The target is an alpha fucosidase A-like C-terminal domain-containing protein from rosids, possibly a single domain of it.

Target sequence: MQLYTSFSAAVAEMLVQSTTKDLYLLPALPRDKWANGCVKGLKARGGVTVNICWQEGDLEEFGLWSMEENSVKRLHYRGTTITAKISTGKVYTFNRRLKCVKTYSL

Starting antibody Fv, with each chain numbered sequentially: VH: EVQLVESGGGLVKPGGSLKLSCAASGFTSSKRNSSWVRQSPEKRLEWVAEVDEDDDDKYYPDTLTGRFTISRDNAKNTLYLEMTSLRSEDTAMYYCASVAGMTQYWGQGTLVTVSA VL: DIVMTQSPSSLAVSVGEKVTMSCRSSQSLSRRIFDPLYVAWFQQKPGQSPKMLIYWASYRASGVPDRFTGSGSGTDFTLTISSVQAEDLAVYYCKQTTVIPTFGGGTKLEIK

Computed backbone of the complex, before any changes:
Amino acid sequence: MQLYTSFSAAVAEMLVQSTTKDLYLLPALPRDKWANGCVKGLKARGGVTVNICWQEGDLEEFGLWSMEENSVKRLHYRGTTITAKISTGKVYTFNRRLKCVKTYSL
Amino acid sequence: EVQLVESGGGLVKPGGSLKLSCAASGFTSSKRNSSWVRQSPEKRLEWVAEVDEDDDDKYYPDTLTGRFTISRDNAKNTLYLEMTSLRSEDTAMYYCASVAGMTQYWGQGTLVTVSA
Amino acid sequence: DIVMTQSPSSLAVSVGEKVTMSCRSSQSLSRRIFDPLYVAWFQQKPGQSPKMLIYWASYRASGVPDRFTGSGSGTDFTLTISSVQAEDLAVYYCKQTTVIPTFGGGTKLEIK
């Protein structure tokens, strides 16, 4: 039983880690074993959900959304940090350079 | 209680211009994803303009780009739609709408009639 | 642009009956990098402006009675009213906002 539950939590932490104010993207991706992939529905603090895709060991794109109160997150990837507002019910999509390329609103 | 109130509609000749206003009250934030939607006499709903809540990006259908301009004044909590080169097919009830609290609020509309 | 096609165009039912209406998109509304489906349903009662009933295909907006249920995925979406009330007389519109927003043509619900 340890394997499934603990492994799933450990795998999630390799892909997304968060605090109330910070969101770390692919902080411990095992590039050699997981060169390409997409994961949906990763939960971060503050009610934020993340779908994230990577290719050749590097971030490709990701989406963020929340059903909870408006928040501000610092997004981190390989030493790059940007500040993003996350409004309730809005989806934000980002490219590999942490640039928000499109948003979706109700 | 949130409220959106449109104004500035009226009768205008083809080729004319009109500027609509939408006064907002009761919202907790002046920055909201806000849009204009029109309803034709045939009851078709058409999205015509949107401004992102961060106030940086504005969006229009290709058919209306260049003729319609959305803007807002956050200090006055007012959304605007400037319409130019008006045509008879622009005749519609114009609603403003704003997203807040996982829903979309609509005003009561202002009528624009374009007729020779 | 994505075309939203609603059916039926109108229907009439008695109070207490179940009503199902559909909305079909011309292409899939699912996206890889986020899960919410940006399909909404609106109710427009006579003489009133539209009111949002459903967002993200299946979530009720605040204050919307439990008898209203949204469902669907891909290209096929449904609004169901489990037990119609007299005050449900309205035109119902679906809308997608996955790309440039577009509305369906509406379904008119009449009460016998």

All structures and effects described here were predicted by computation and assessed at the binding interface, not measured.

The first candidate, heavy N33W, was predicted to diminish binding relative to the starting design. In CDR-H1, the asparagine had hydrogen-bonded to target K90 and rested against S105. Tryptophan lay against target T103 and S105 but gave up the bond. Hydrogen bonds from heavy E53 to target S87 and from light Y38 to the backbone of target G89 and V91 also disappeared, so the cost may have extended beyond the mutated site. The starting design remained the current lead.

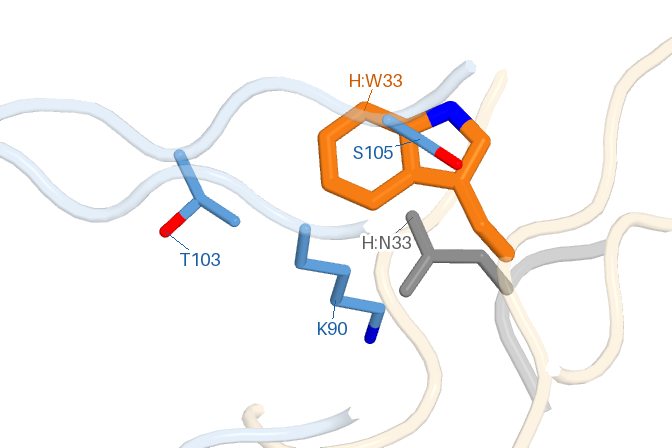
Heavy N33W near target K90, T103 and S105, with the old side chain in gray, the new one in orange and target residues in blue. Each close-up shows one of several predicted models, with close polar atoms joined by dashes; the discussion ignores those that don't recur across predictions.

Light F34W, in CDR-L1, was predicted to diminish binding sharply. Phenylalanine had nestled among target W65, V91, T93 and Y104, a largely hydrophobic group, whereas tryptophan retained only T93. The larger double ring probably could not settle into the same space.

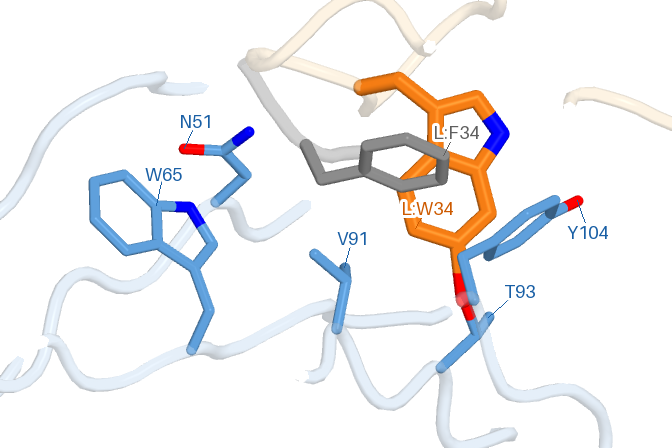
Light F34W with target N51, W65, V91, T93 and Y104.

At the next CDR-L1 position, light D35Y caused a large drop in predicted binding. Aspartate had formed a hydrogen bond with target N51 and lain against W65. Tyrosine leaned on target K40 and N51 without that bond, and light F34 lost contact with target Y104. A bulky ring appeared to be a poor substitute for a short polar group.

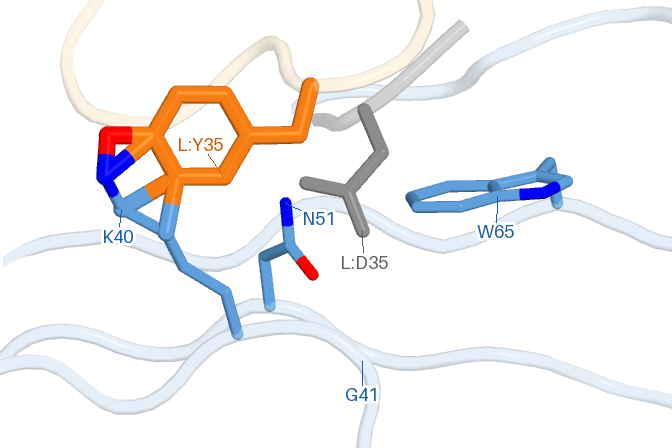
Light D35Y with target K40, G41, N51 and W65.

Removing the same side chain, with light D35G, was also predicted to diminish binding, though less severely. Glycine only grazed target N51, W65 and V91, while light F34 came away from target W65 and V91. This suggested that the aspartate helped to position the loop as well as making its own hydrogen bond.

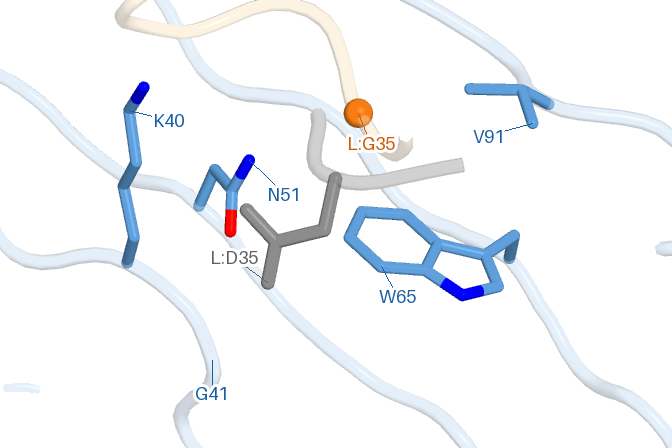
Light D35G with target K40, G41, N51, W65 and V91.

Heavy N33L diminished predicted binding. Leucine is close to asparagine in size and kept the contact with target S105, but its hydrocarbon side chain cannot hydrogen-bond to target K90. Heavy E53 and light Y38 lost the same bonds as with tryptophan, which made the direct and indirect costs hard to separate.

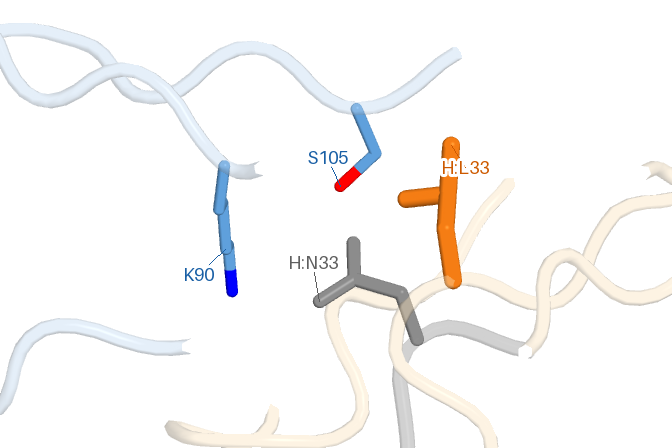
Heavy N33L with target K90 and S105.

The candidate carrying light R32I was predicted to diminish binding greatly. This CDR-L1 arginine had formed salt bridges with target E60 and E61, lain along C38 and C53, and hydrogen-bonded to N51 through the backbone. With isoleucine, the complex could not be modelled reliably, so no new contacts could be assigned. The loss of a long, positively charged side chain beside the acidic pair was a plausible cause.

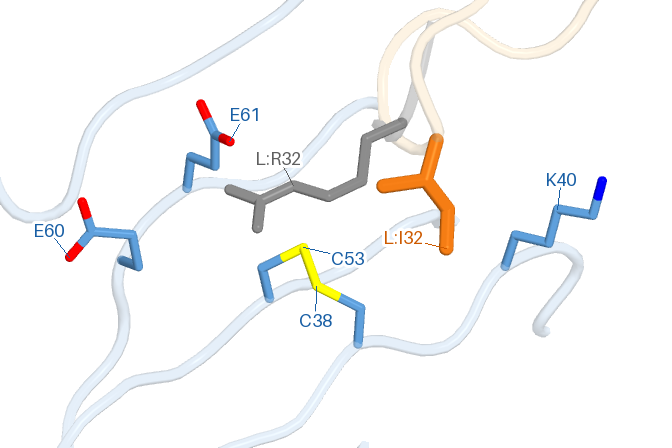
Light R32I with target C38, K40, C53, E60 and E61.

Predicted binding fell steeply with light F34L. Leucine still touched target V91 and Y104 and gained a backbone hydrogen bond with K40, but it no longer reached W65 or T93. Hydrophobicity alone seemed insufficient, as the site apparently needed the span of a flat ring.

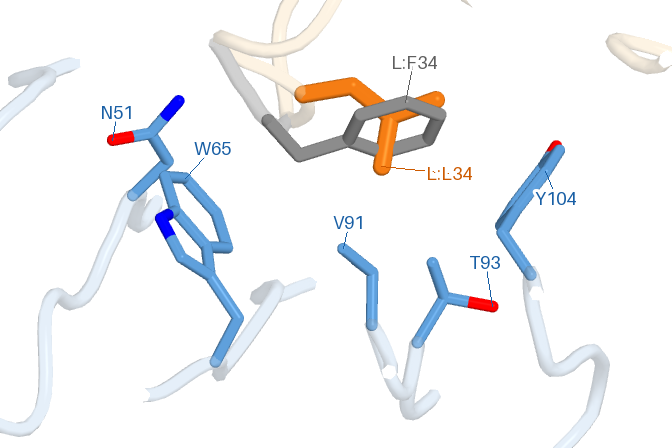
Light F34L with target N51, W65, V91, T93 and Y104.

Light I33R was predicted to diminish binding by a wide margin. The CDR-L1 isoleucine had sat against target E61, F62 and T93. Arginine instead lay along target C38 and C53, with a salt bridge to E60 and a backbone hydrogen bond with K40, while light R32 lost its contact with those cysteines. The new arginine seemed to displace its neighbor while vacating the isoleucine's own site.

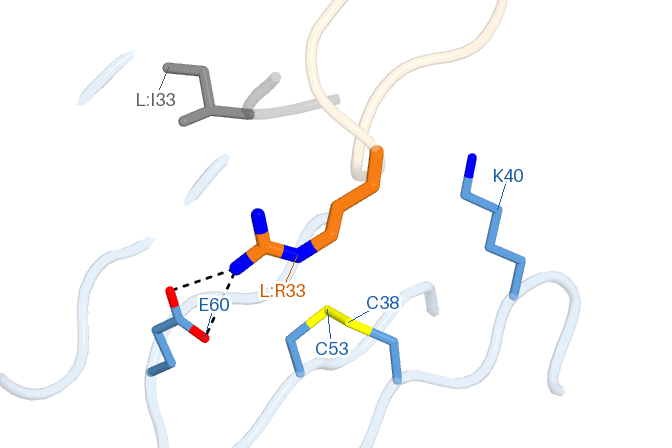
Light I33R with target C38, K40, C53 and E60, the old binder superposed on the new pose.

A large predicted loss of binding followed light F34R. No trustworthy placement of the antibody emerged, leaving the arginine's contacts unknown. A flexible, charged side chain was presumably ill suited to the surface of target W65, V91, T93 and Y104 that phenylalanine had covered.

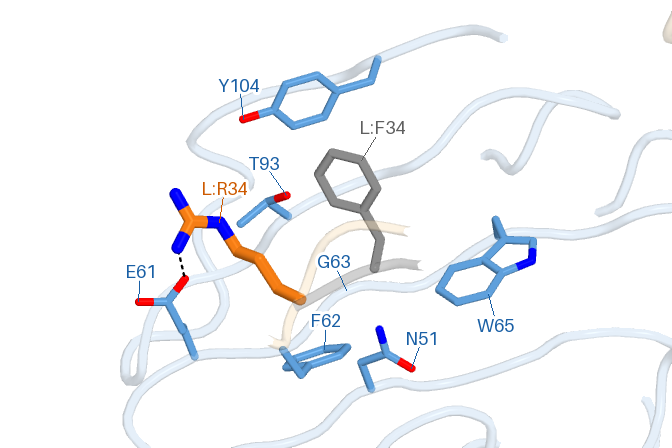
Light F34R with target N51, E61, F62, G63, W65, T93 and Y104.

Heavy E53D, in CDR-H2, left predicted binding essentially unchanged and was not retained. The shorter acid exchanged a hydrogen bond to target S87 for close contact and a salt bridge with K90. Meanwhile, heavy N33 lost its bond to that lysine, and light T97 lost its bond to the backbone of target S105. The gains and losses may have cancelled.

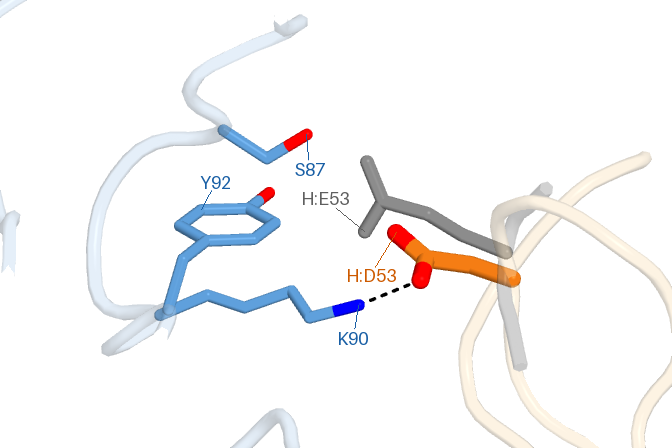
Heavy E53D with target S87, K90 and Y92.

Light Y38F, in CDR-L1, was predicted to boost binding. Tyrosine had hydrogen-bonded to the backbone of target G89, V91 and Y104 and contacted V91, Y104, S105 and L106. Phenylalanine, lacking the hydroxyl, kept only the contacts with target V91 and Y104, while heavy M102 gained one with target L106. The shorter list of contacts did not explain the improvement, although burying the hydroxyl may have cost more than its bonds returned. This candidate became the current lead.

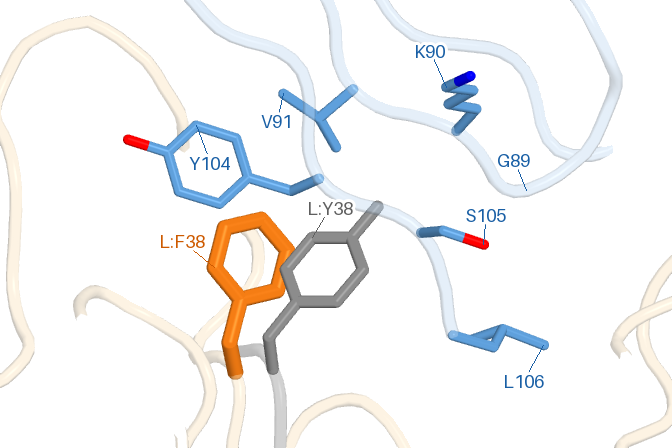
Light Y38F with target G89, K90, V91, Y104, S105 and L106.

Added to the current lead, heavy E53D again made no appreciable difference to predicted binding. Aspartate once more traded the bond to target S87 for a salt bridge with K90, and heavy N33 switched its hydrogen bond from target K90 to S105. The polar contacts around this lysine appeared interchangeable, and the mutation was set aside.

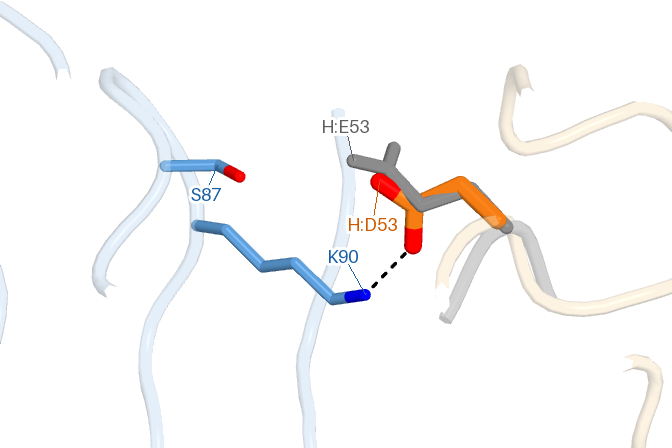
Heavy E53D with target S87 and K90.

Predicted binding held steady with heavy V99T, in CDR-H3. Threonine, similar in shape to valine, preserved the contact with target L106 and added a hydrogen bond to its backbone, while heavy M102 lost touch with that residue. The new bond may only have repaid the cost of removing water from the hydroxyl. Valine was kept.

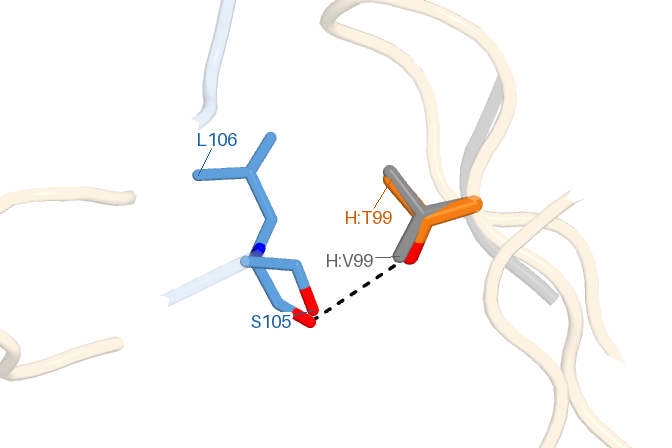
Heavy V99T with target S105 and L106.

Heavy N33W, now tested alongside light Y38F, was predicted neither to boost nor to diminish binding and was not adopted. Tryptophan replaced the hydrogen bond to target K90 with contacts spanning K90, T103 and S105, while heavy D52, E53 and Q104 lost hydrogen bonds to the target. Its earlier penalty thus depended on the background, perhaps because light F38 had no hydroxyl bonds left to disturb.

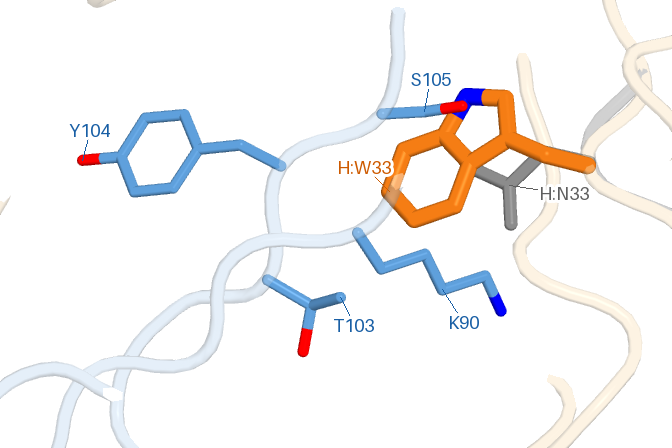
Heavy N33W with target K90, T103, Y104 and S105.

Light R31S, in CDR-L1, was about neutral for predicted binding. The arginine had only brushed target K40. With serine, a backbone hydrogen bond formed with that lysine, but light R32 lost its backbone bond with target N51. Unlike its neighbor, this arginine seemed to contribute little through its side chain. The current lead was unchanged.

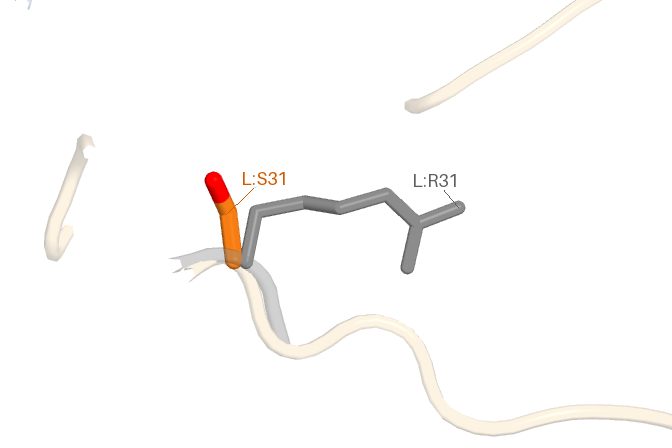
Close-up of light R31S, with no target residue near enough to be drawn.

Light F34Y was predicted to boost binding. Tyrosine kept all of phenylalanine's contacts, with target W65, V91, T93 and Y104, and light P36 and W56 both gained contact with target V91. No hydrogen bond from the hydroxyl to the target was seen. The benefit may therefore have come from a snugger fit around a ring of the same shape, something tryptophan, leucine and arginine could not offer. The mutation joined light Y38F in the current lead.

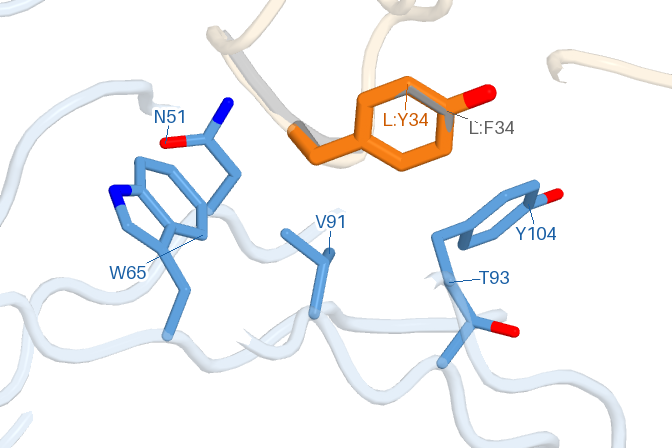
Light F34Y with target N51, W65, V91, T93 and Y104.

Light D35T was predicted to diminish binding and was discarded. In the current lead, the aspartate made a salt bridge with target K40 in addition to its hydrogen bond to N51 and contact with W65. Threonine contacted only target V91, and light R32 lost its hold on target C38, N51 and C53. As with tyrosine and glycine, losing the carboxylate appeared to unsettle the surrounding loop.

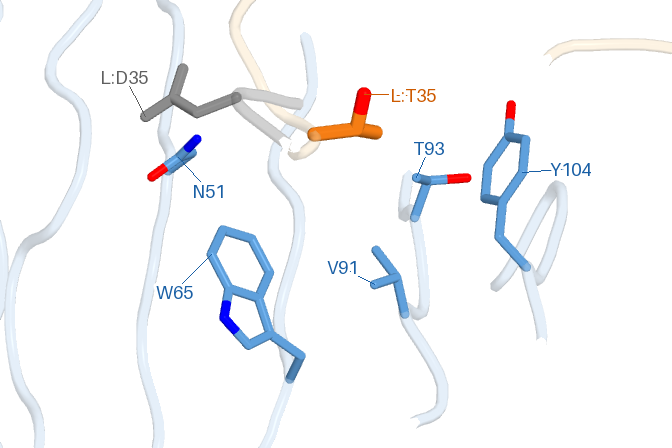
Light D35T with target N51, W65, V91, T93 and Y104, the old binder superposed on the new pose.

The best design overall carried light F34Y/Y38F. Its interface was modelled with confidence, and the mutations together were predicted to boost binding greatly over the starting design.

Final design: VH: EVQLVESGGGLVKPGGSLKLSCAASGFTSSKRNSSWVRQSPEKRLEWVAEVDEDDDDKYYPDTLTGRFTISRDNAKNTLYLEMTSLRSEDTAMYYCASVAGMTQYWGQGTLVTVSA VL: DIVMTQSPSSLAVSVGEKVTMSCRSSQSLSRRIYDPLFVAWFQQKPGQSPKMLIYWASYRASGVPDRFTGSGSGTDFTLTISSVQAEDLAVYYCKQTTVIPTFGGGTKLEIK

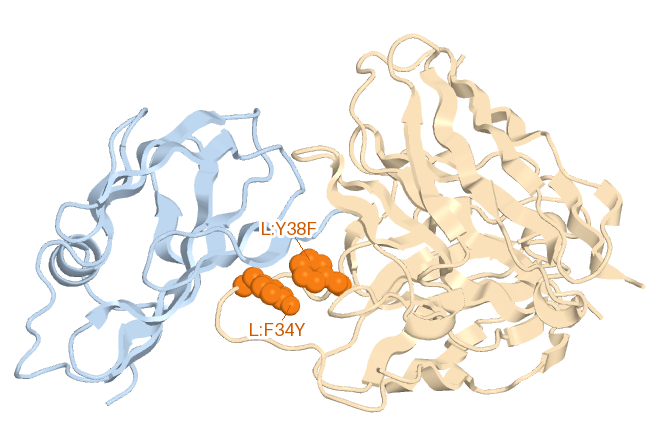
The final complex, with the target in pale blue, the binder in pale orange and the side chains that differ from the start as orange spheres.

Against this target, the predictions favor a binder anchored by CDR-L1 on the target's strands. Light 32 calls for a long, positive side chain beside target E60 and E61, and light 33 for a nonpolar one such as isoleucine against target F62 and T93. Light 34 needs a single aromatic ring among target W65, V91, T93 and Y104, with tyrosine the best of those tried. Light 35 favors aspartate, able to engage target K40 and N51, and light 38 favors phenylalanine over tyrosine against target V91 and Y104.

The heavy chain's contacts appear more forgiving. In the final model, heavy N33, D52 and D54 gave target K90 polar and acidic partners, while heavy V99 joined light M52, Y55 and W56 around target L106. Conservative changes at heavy 53 and 99 brought no predicted gain. The predictions argue against isoleucine at light 32, arginine at light 33, a larger, aliphatic or charged residue at light 34, and replacement of the aspartate at light 35. Hydrophobic residues at heavy 33 were at best neutral, and adding a hydrogen bond or salt bridge was not in itself enough to boost predicted binding.